Mutational analysis of a minibinder against a GntR family transcriptional regulator

The starting design is an 86-residue minibinder that lays its first strand along a strand of the target, a GntR family transcriptional regulator, and rests its second against a target helix. All structures and outcomes described here come from computation, not experiment.

Target sequence: MAKEFKDPRSPHQKIAADLRRQITRGDLPPGSKLGSTAELMEQYGGVANTTVQKALQALKAEGLLEGLPGKGVYVRQHAQRSIEPAAYMRPAGPDDPYPWVSEAAKREQVGRVQLLAVEVVVPPEEVAEALHLEDGERAVLRKQILFLDEEPTELTRSYYPLSLVEGTAVLDKKRIRGGTPALLDSMGFPPREFVDELSSEIPTEEEVVALELPKDMPVLVAFRVVYSDARRPIEVTLMTKAAHRYRMRYRLPVT

Starting design: MSEERARELRRLIREALEEILEIIDEEDVDRAVQIVELDGRFYRLKFKRVGDKLLLDIARINRSFQVFIKDESDVENLEFPEDILR

Co-folded model of the target and the binder:
């Protein structure tokens, strides 16, 4: 009588989870063909055809599988991608593409960055606290959306204390030539270090719509605080990432 | 109420169009996107240049439709499926 846990998910969710694990672990490598629907039905204890089809549809929506008419269902090539956050903090020259674009090109992908909005706001409490703002103190919010191969991949929200950046290009509704790090440096606030707090979250409606997220797809969030000299916080960026499209890779020396 | 919501959505689309046209021209790209909010609902507005027109894809959670825009009067006369407004 040692039944200590029962998985509350539906049968098709359990099948999707098992297949996803096999794909992620490499037991079902990129380009490999899945068994027929009948074979999958038998493999999972005689489940209904509709149960298998729901599981496969979920994995197709996540970009892990694709159906080839008359051929079957296959694990997609490039089902997983790794992105190194450190590569995107490098300064760019005024005529250089965004690092997102140049890094994507190294992987033979087409990256695109688009500015969505520049607003003066009272920021969320956690942002205000991280920037050491007084109650009601305003910040400049810059919102961007990032694409890989025309698929929306990341939504960024960058906050700057208004008092720090007032009267500068940070408030302009266009690309900042040379990038924000170089601009902040020229103003006497060189970026020196940053701290990322990583989490997974249930997306907001805005995030689902903007990132074209599949049903029930979580997001990865990186909450970044950038510090200048004397560990003065100068920027907070919330990076909301489509969890099904890539992984974050970190290479950290132990010493 | 649907008529008032449609009027406001047309206004938001018109504002997005002005912004998008500047982005397309300044960045030398053929497409751009904007996310707008109306009454707690979020709409994704995707614009793509097709010849002398723009293709606008309007999407919410689980619903989208497309229209061609040649000028701002097409936005002023734009009608929406009920489930886009609801």
């Amino acid at each position: 009588m040692a039944k200590e846990f029962k998985d509350p998910r539906s049968p098709h969710q359990k099948i999707a989870a098992d297949l996803r694990r096999q794909i992620t672990r490499g037991d079902l490598p990129p380009g490999s063909k899945l068994g027929s629907t009948a074979e999958l039905m038998e493999q999972y204890g005689g489940v209904a055809n509709t149960t298998v089809q729901k599981a496969l549809q979920a994995l197709k929506a996540e970009g892990l599988l694709e159906g080839l008419p008359g051929k079957g269902v296959y694990v997609r090539q490039h089902a997983q991608r790794s992105i190194e956050p450190a590569a995107y903090m490098r300064p760019a020259g005024p005529d250089d593409p965004y690092p997102w674009v140049s890094e994507a090109a190294k992987r033979e992908q087409v990256g695109r960055v688009q500015l969505l909005a520049v607003e003066v706001v009272v920021p969320p409490e956690e942002v205000a606290e991280a920037l050491h703002l007084e109650d009601g103190e305003r910040a400049v919010l810059r919102k961007q959306i990032l694409f890989l191969d025309e698929e929306p991949t990341e939504l960024t929200r960058s906050y700057y204390p208004l008092s720090l950046v007032e009267g500068t290009a940070v408030l302009d509704k266009k690309r900042i030539r040379g990038g924000t790090p170089a601009l902040l440096d020229s103003m006497g606030f060189p970026p020196r270090e940053f701290v990322d707090e990583l989490s997974s979250e249930i997306p907001t409606e805005e995030e689902v719509v903007a990132l074209e997220l599949p049903k029930d797809m979580p997001v990865l969030v990186a909450f970044r605080v950038v510090y200048s000299d004397a560990r003065r916080p100068i920027e907070v960026t919330l990076m909301t990432k489509a969890a099904h499209r890539y992984r974050m890779r970190y290479r950290l020396p132990v010493t | 109420m649907s008529e008032e919501r449609a009027r406001e959505l047309r206004r938001l689309i018109r504002e997005a169009l002005e912004e998008i046209l500047e982005i397309i021209d300044e960045e030398d790209v053929d497409r751009a996107v904007q996310i707008v909010e109306l009454d707690g609902r979020f709409y994704r507005l995707k614009f793509k240049r097709v010849g002398d027109k723009l293709l606008l894809d309007i999407a919410r959670i689980n619903r989208s439709f497309q229209v061609f825009i040649k000028d701002e009067s097409d936005v002023e006369n734009l009608e929406f499926p009920e489930d886009i407004l609801r």

In the binder's first strand, Val33 makes a backbone hydrogen bond to target Gln114 and lies against target Ile145 and Phe147, while Gln34 hydrogen-bonds to the backbone of target Leu116. Binder Ile35, Phe42, Arg44, Lys46 and Ile61 meet the partly acidic, partly nonpolar target stretch from Glu205 to Glu212. Each variant is made from, and compared with, the best design so far, called the template.

The first variant is E27M/R44F. Glu27, in the binder's first helix, grazes target Arg175. Arg44, in the second strand, forms a salt bridge with target Glu212 and a hydrogen bond to the backbone of target Val209. The variant scores far below the template and cannot be placed reliably on the target. Trading arginine for a rigid ring may be responsible, but the two mutations cannot be separated.

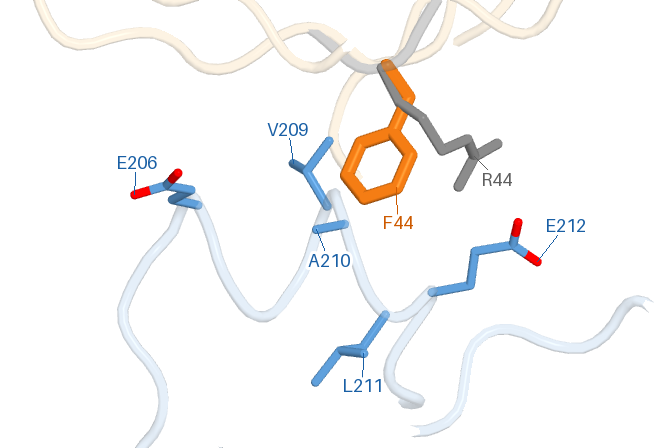
R44F, laid onto the earlier design's pose near target Val209 and Glu212, with the old side chain gray, the new one orange and target residues blue. Each close-up shows one of several predicted models, with close polar atoms joined by dashes; some don't hold up in repeat predictions, and the text doesn't count them.

E26D shortens a first-helix glutamate that has no consistent target contact. Computed binding is essentially unchanged, and the template stays. The aspartate also finds no partner, and binder Phe42 loses contact with target Val209 at no evident cost.

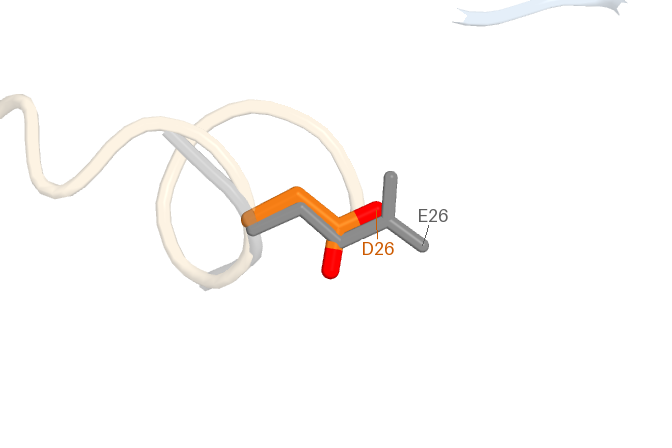
E26D, with no target residue near enough to be drawn.

K46R/A59E alters Lys46, which is salt-bridged to target Glu212, and third-strand Ala59, which only brushes target Val209. The pair comes out far behind in the prediction, with no dependable binding position. A new carboxylate near an acidic surface could be unfavorable, although the bulkier head of arginine might also contribute.

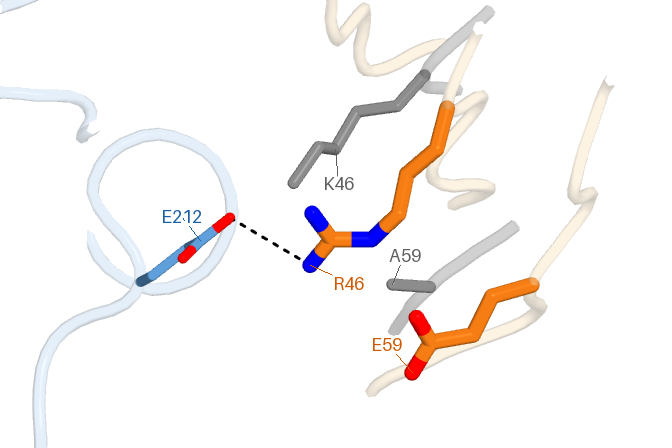
K46R/A59E with target Glu212.

I35M/R44W replaces Ile35, which rests on target Ala210, together with the arginine that pairs with target Glu212. Computed binding goes down sharply. Met35 touches target Val209 and Ala210, and Trp44 reaches these as well as Leu116 and Ile145. Binder Glu19 gains a salt bridge to target Lys173, but the arginine's polar contacts vanish, and binder Phe42 loses its backbone hydrogen bond to target Glu205 and its contact with Val209. The added bulk may disturb how the second strand sits.

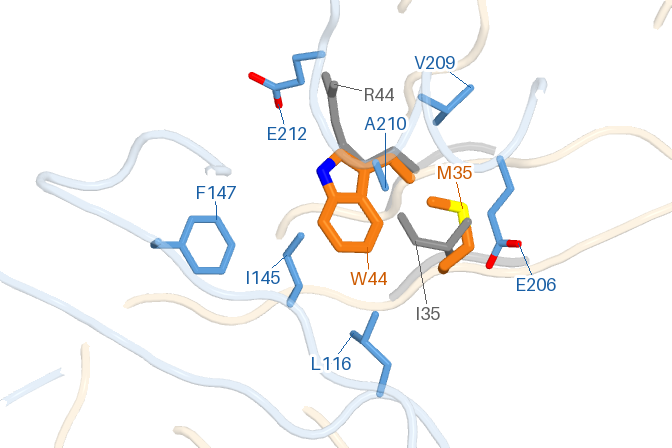
I35M/R44W among target Leu116, Ile145, Val209, Ala210 and Glu212.

In E27H/R41Y, both original residues are peripheral: Glu27 just reaches target Arg175, and Arg41 just reaches target Glu205. The variant scores far below the template and yields no trustworthy placement. Each mutation removes a charge complementary to the nearby target residue, but such faint contacts do not explain so large a drop.

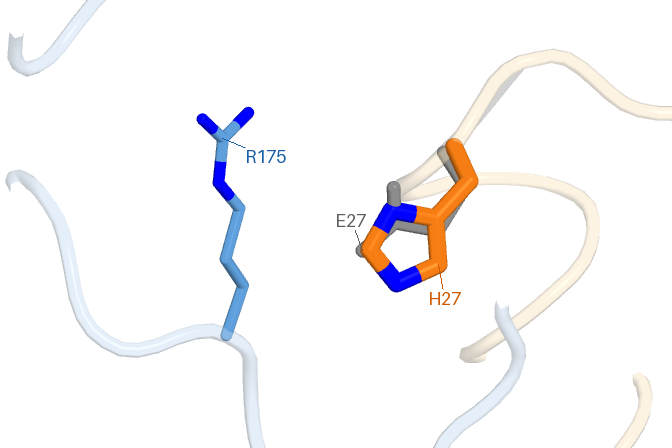
E27H, laid onto the earlier design's pose, with target Arg175.

F42H/I61Y changes Phe42, which lies against target Glu205, Glu206 and Val209, and the loop residue Ile61, which touches target Glu205 and Val208. This variant comes out ahead in the prediction and becomes the template. His42 keeps the backbone hydrogen bond to Glu205 and adds further hydrogen bonding to that residue, while Tyr61 rests on Val208. Rings bearing polar groups plausibly suit this mixed surface, though neither mutation can be credited alone.

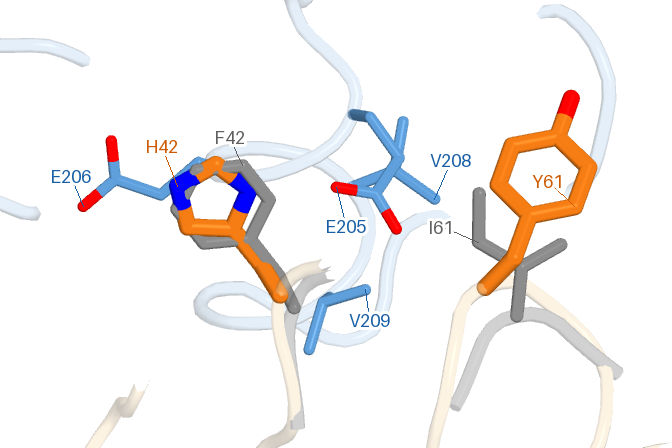
F42H/I61Y with target Glu205, Glu206, Val208 and Val209.

R44I/P81E removes the arginine paired with target Glu212 and a loop proline that has no regular target contact. It scores about level with the template, which is retained. Ile44 settles on target Val209 and Ala210, binder Tyr61 also reaches Val209, and Glu81 stays unengaged. Nonpolar contact may compensate for the salt bridge, or the bridge may contribute little.

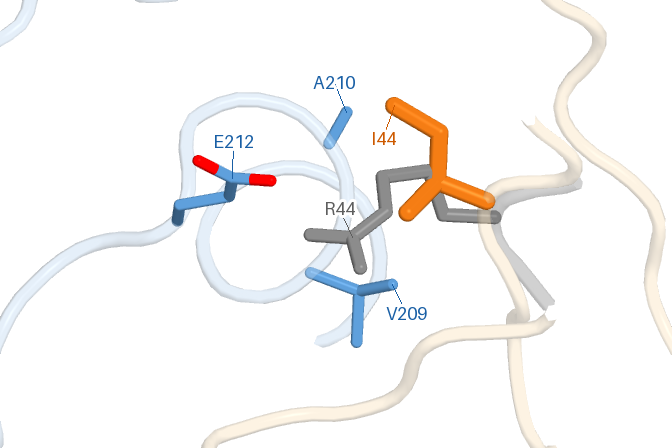
R44I with target Val209, Ala210 and Glu212.

R31W replaces a first-strand arginine that leans on target Glu150. Computed binding goes up, and the mutation is carried forward. Trp31 makes a backbone hydrogen bond to target Arg112 and lies against Arg112, Phe147 and Glu150. Binder Glu27 gains a salt bridge to Arg112, binder Val29 touches the same residue, and binder Lys46 switches its salt bridge from target Glu212 to Glu150. The indole probably helps extend the strand pairing, and removing a positive charge near Arg112 may also help.

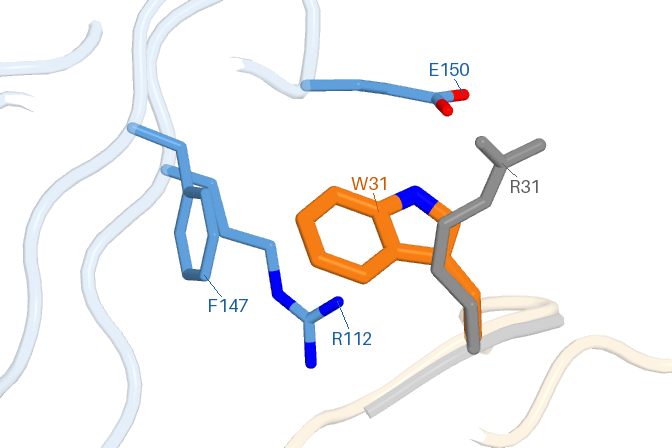
R31W with target Arg112, Phe147 and Glu150.

H42K/R60W exchanges His42, hydrogen-bonded to target Glu205, and Arg60, which skims target Val209. The prediction hardly moves, so neither is kept. Lys42 preserves the backbone hydrogen bond and forms a salt bridge with target Glu206, perhaps offsetting the histidine's other lost contacts. Trp60 remains as marginal as the arginine was.

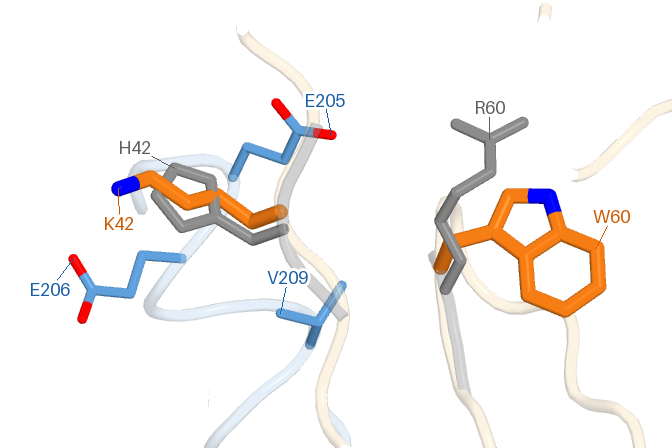
H42K/R60W with target Glu205, Glu206 and Val209.

E19F/H42Y alters first-helix Glu19, which has no lasting target contact, and the same histidine beside target Glu205. The variant scores above the template and replaces it. Phe19 lies on target Leu115 and Leu116. Tyr42 covers target Glu205, Glu206 and Val209 without the histidine's hydrogen bonds, and binder Lys48 loses a salt bridge to target Glu150. Burial of the leucines is a plausible source of the gain, but no variant isolates it.

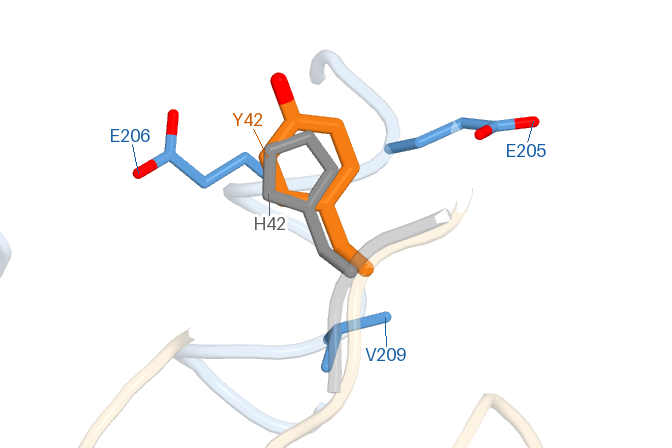
H42Y with target Glu205, Glu206 and Val209.

V29W/R44N changes a loop valine touching target Arg112 and the arginine bridged to target Glu212. Computed binding holds steady, and the template is unchanged. Trp29 spans target Arg112 and Gln114, Asn44 hydrogen-bonds to the backbone of target Val209, and binder Glu27 moves its salt bridge from Arg112 to target Arg175. Gains and losses may roughly cancel.

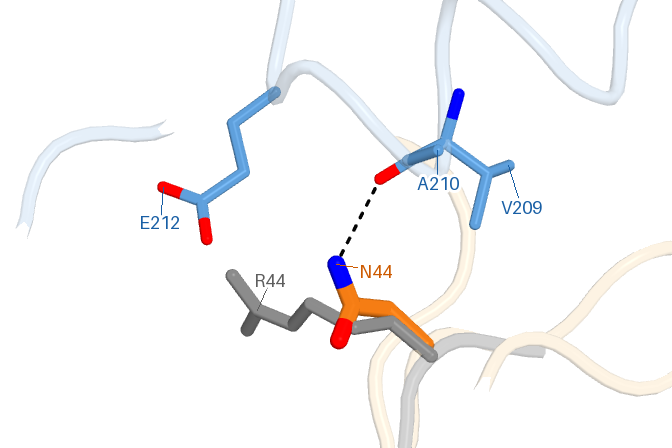
R44N with target Val209, Ala210 and Glu212.

I35V/R44L revisits the residues contacting target Ala210 and Glu212, respectively. It comes out about even and is not adopted. Val35 still touches Ala210, Leu44 lies against Glu212, and binder Lys46 regains its salt bridge to that glutamate. Position 44 thus appears able to do without a charge.

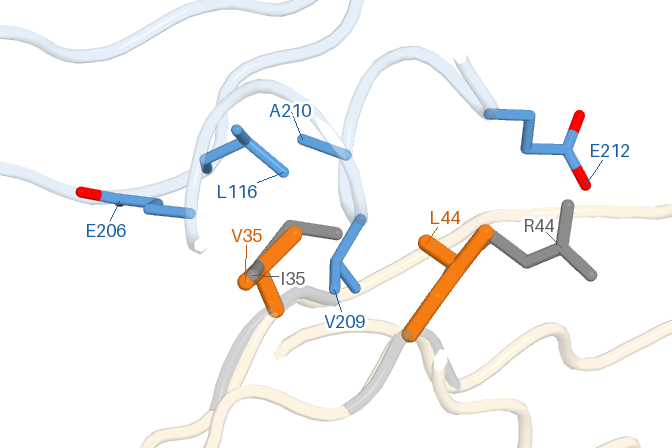
I35V/R44L with target Leu116, Glu206, Val209, Ala210 and Glu212.

I23V/E27D trims two first-helix residues: Ile23, against target Gln114, and Glu27, salt-bridged to target Arg112. The variant scores much like the template, which stays. Val23 maintains the Gln114 contact, and Asp27 pairs with both Arg112 and target Arg175. Each keeps its chemical character, which probably explains the tolerance.

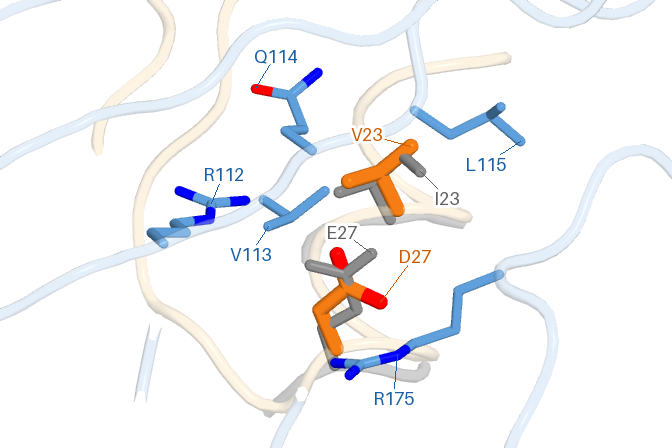
I23V/E27D with target Arg112, Gln114 and Arg175.

A32L enlarges a first-strand alanine in glancing contact with target Arg112 and Gln114. It comes out behind in the prediction and is set aside. Leu32 now lies on Gln114, but binder Ile23 loses that contact and binder Glu27 loses its bridge to Arg112. Binder Phe19 extends to target Ala117 and Lys173, and binder Tyr61 to target Val209, without making up the difference. The leucine may crowd the first helix into a poorer position.

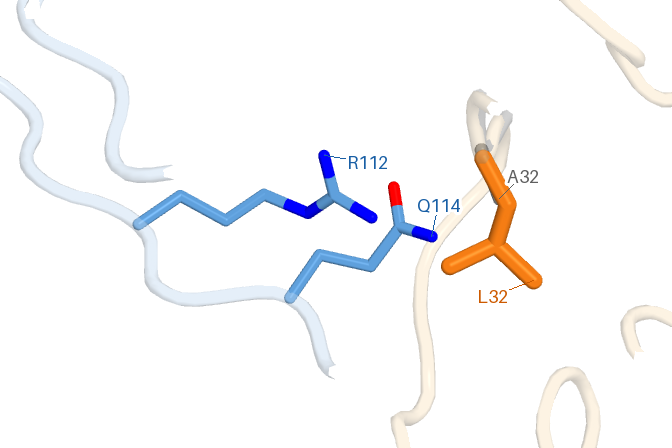
A32L with target Arg112 and Gln114.

E26N neutralizes Glu26, which in this template touches target Lys174. Computed binding stays about the same, and the mutation is not kept. Asn26 makes no persistent contact, suggesting, as E26D does, that this position matters little.

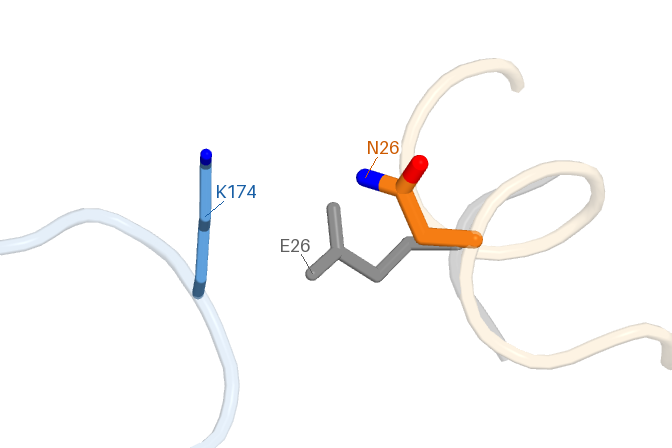
E26N with target Lys174.

The best design overall is E19F/R31W/F42Y/I61Y. It scores far above the starting design, and its interface is predicted with confidence.

Final design: MSEERARELRRLIREALEFILEIIDEEDVDWAVQIVELDGRYYRLKFKRVGDKLLLDIARYNRSFQVFIKDESDVENLEFPEDILR

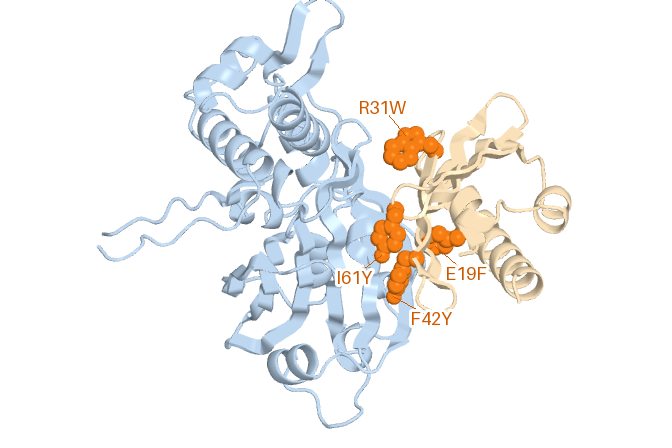
The whole final complex, with the target pale blue, the binder pale orange and side chains that differ from the start as orange spheres.

The predictions favor a binder whose Trp31, Val33 and Gln34 pair with the target strand from Arg112 to Leu116, with tryptophan at position 31 the only gain traced to a single mutation. In the first helix, they favor an aromatic at 19 over the target leucines, a branched aliphatic at 23 and an acid at 27 near the target arginines. Against the target helix, they favor isoleucine or valine at binder position 35 and polar aromatics at 42 and 61, although lysine also serves at 42. These further preferences all rest on paired mutations.

Binder position 26 is permissive, and 44 accepts arginine, isoleucine, leucine or asparagine. The predictions argue against leucine at 32 and, less certainly because each was tested in a pair, against an aromatic ring at 44, loss of the acid at 27, and the mutations I35M, R41Y, K46R and A59E. Added bulk appears useful where it covers open target surface without displacing the contacts that hold the strands and helix in place.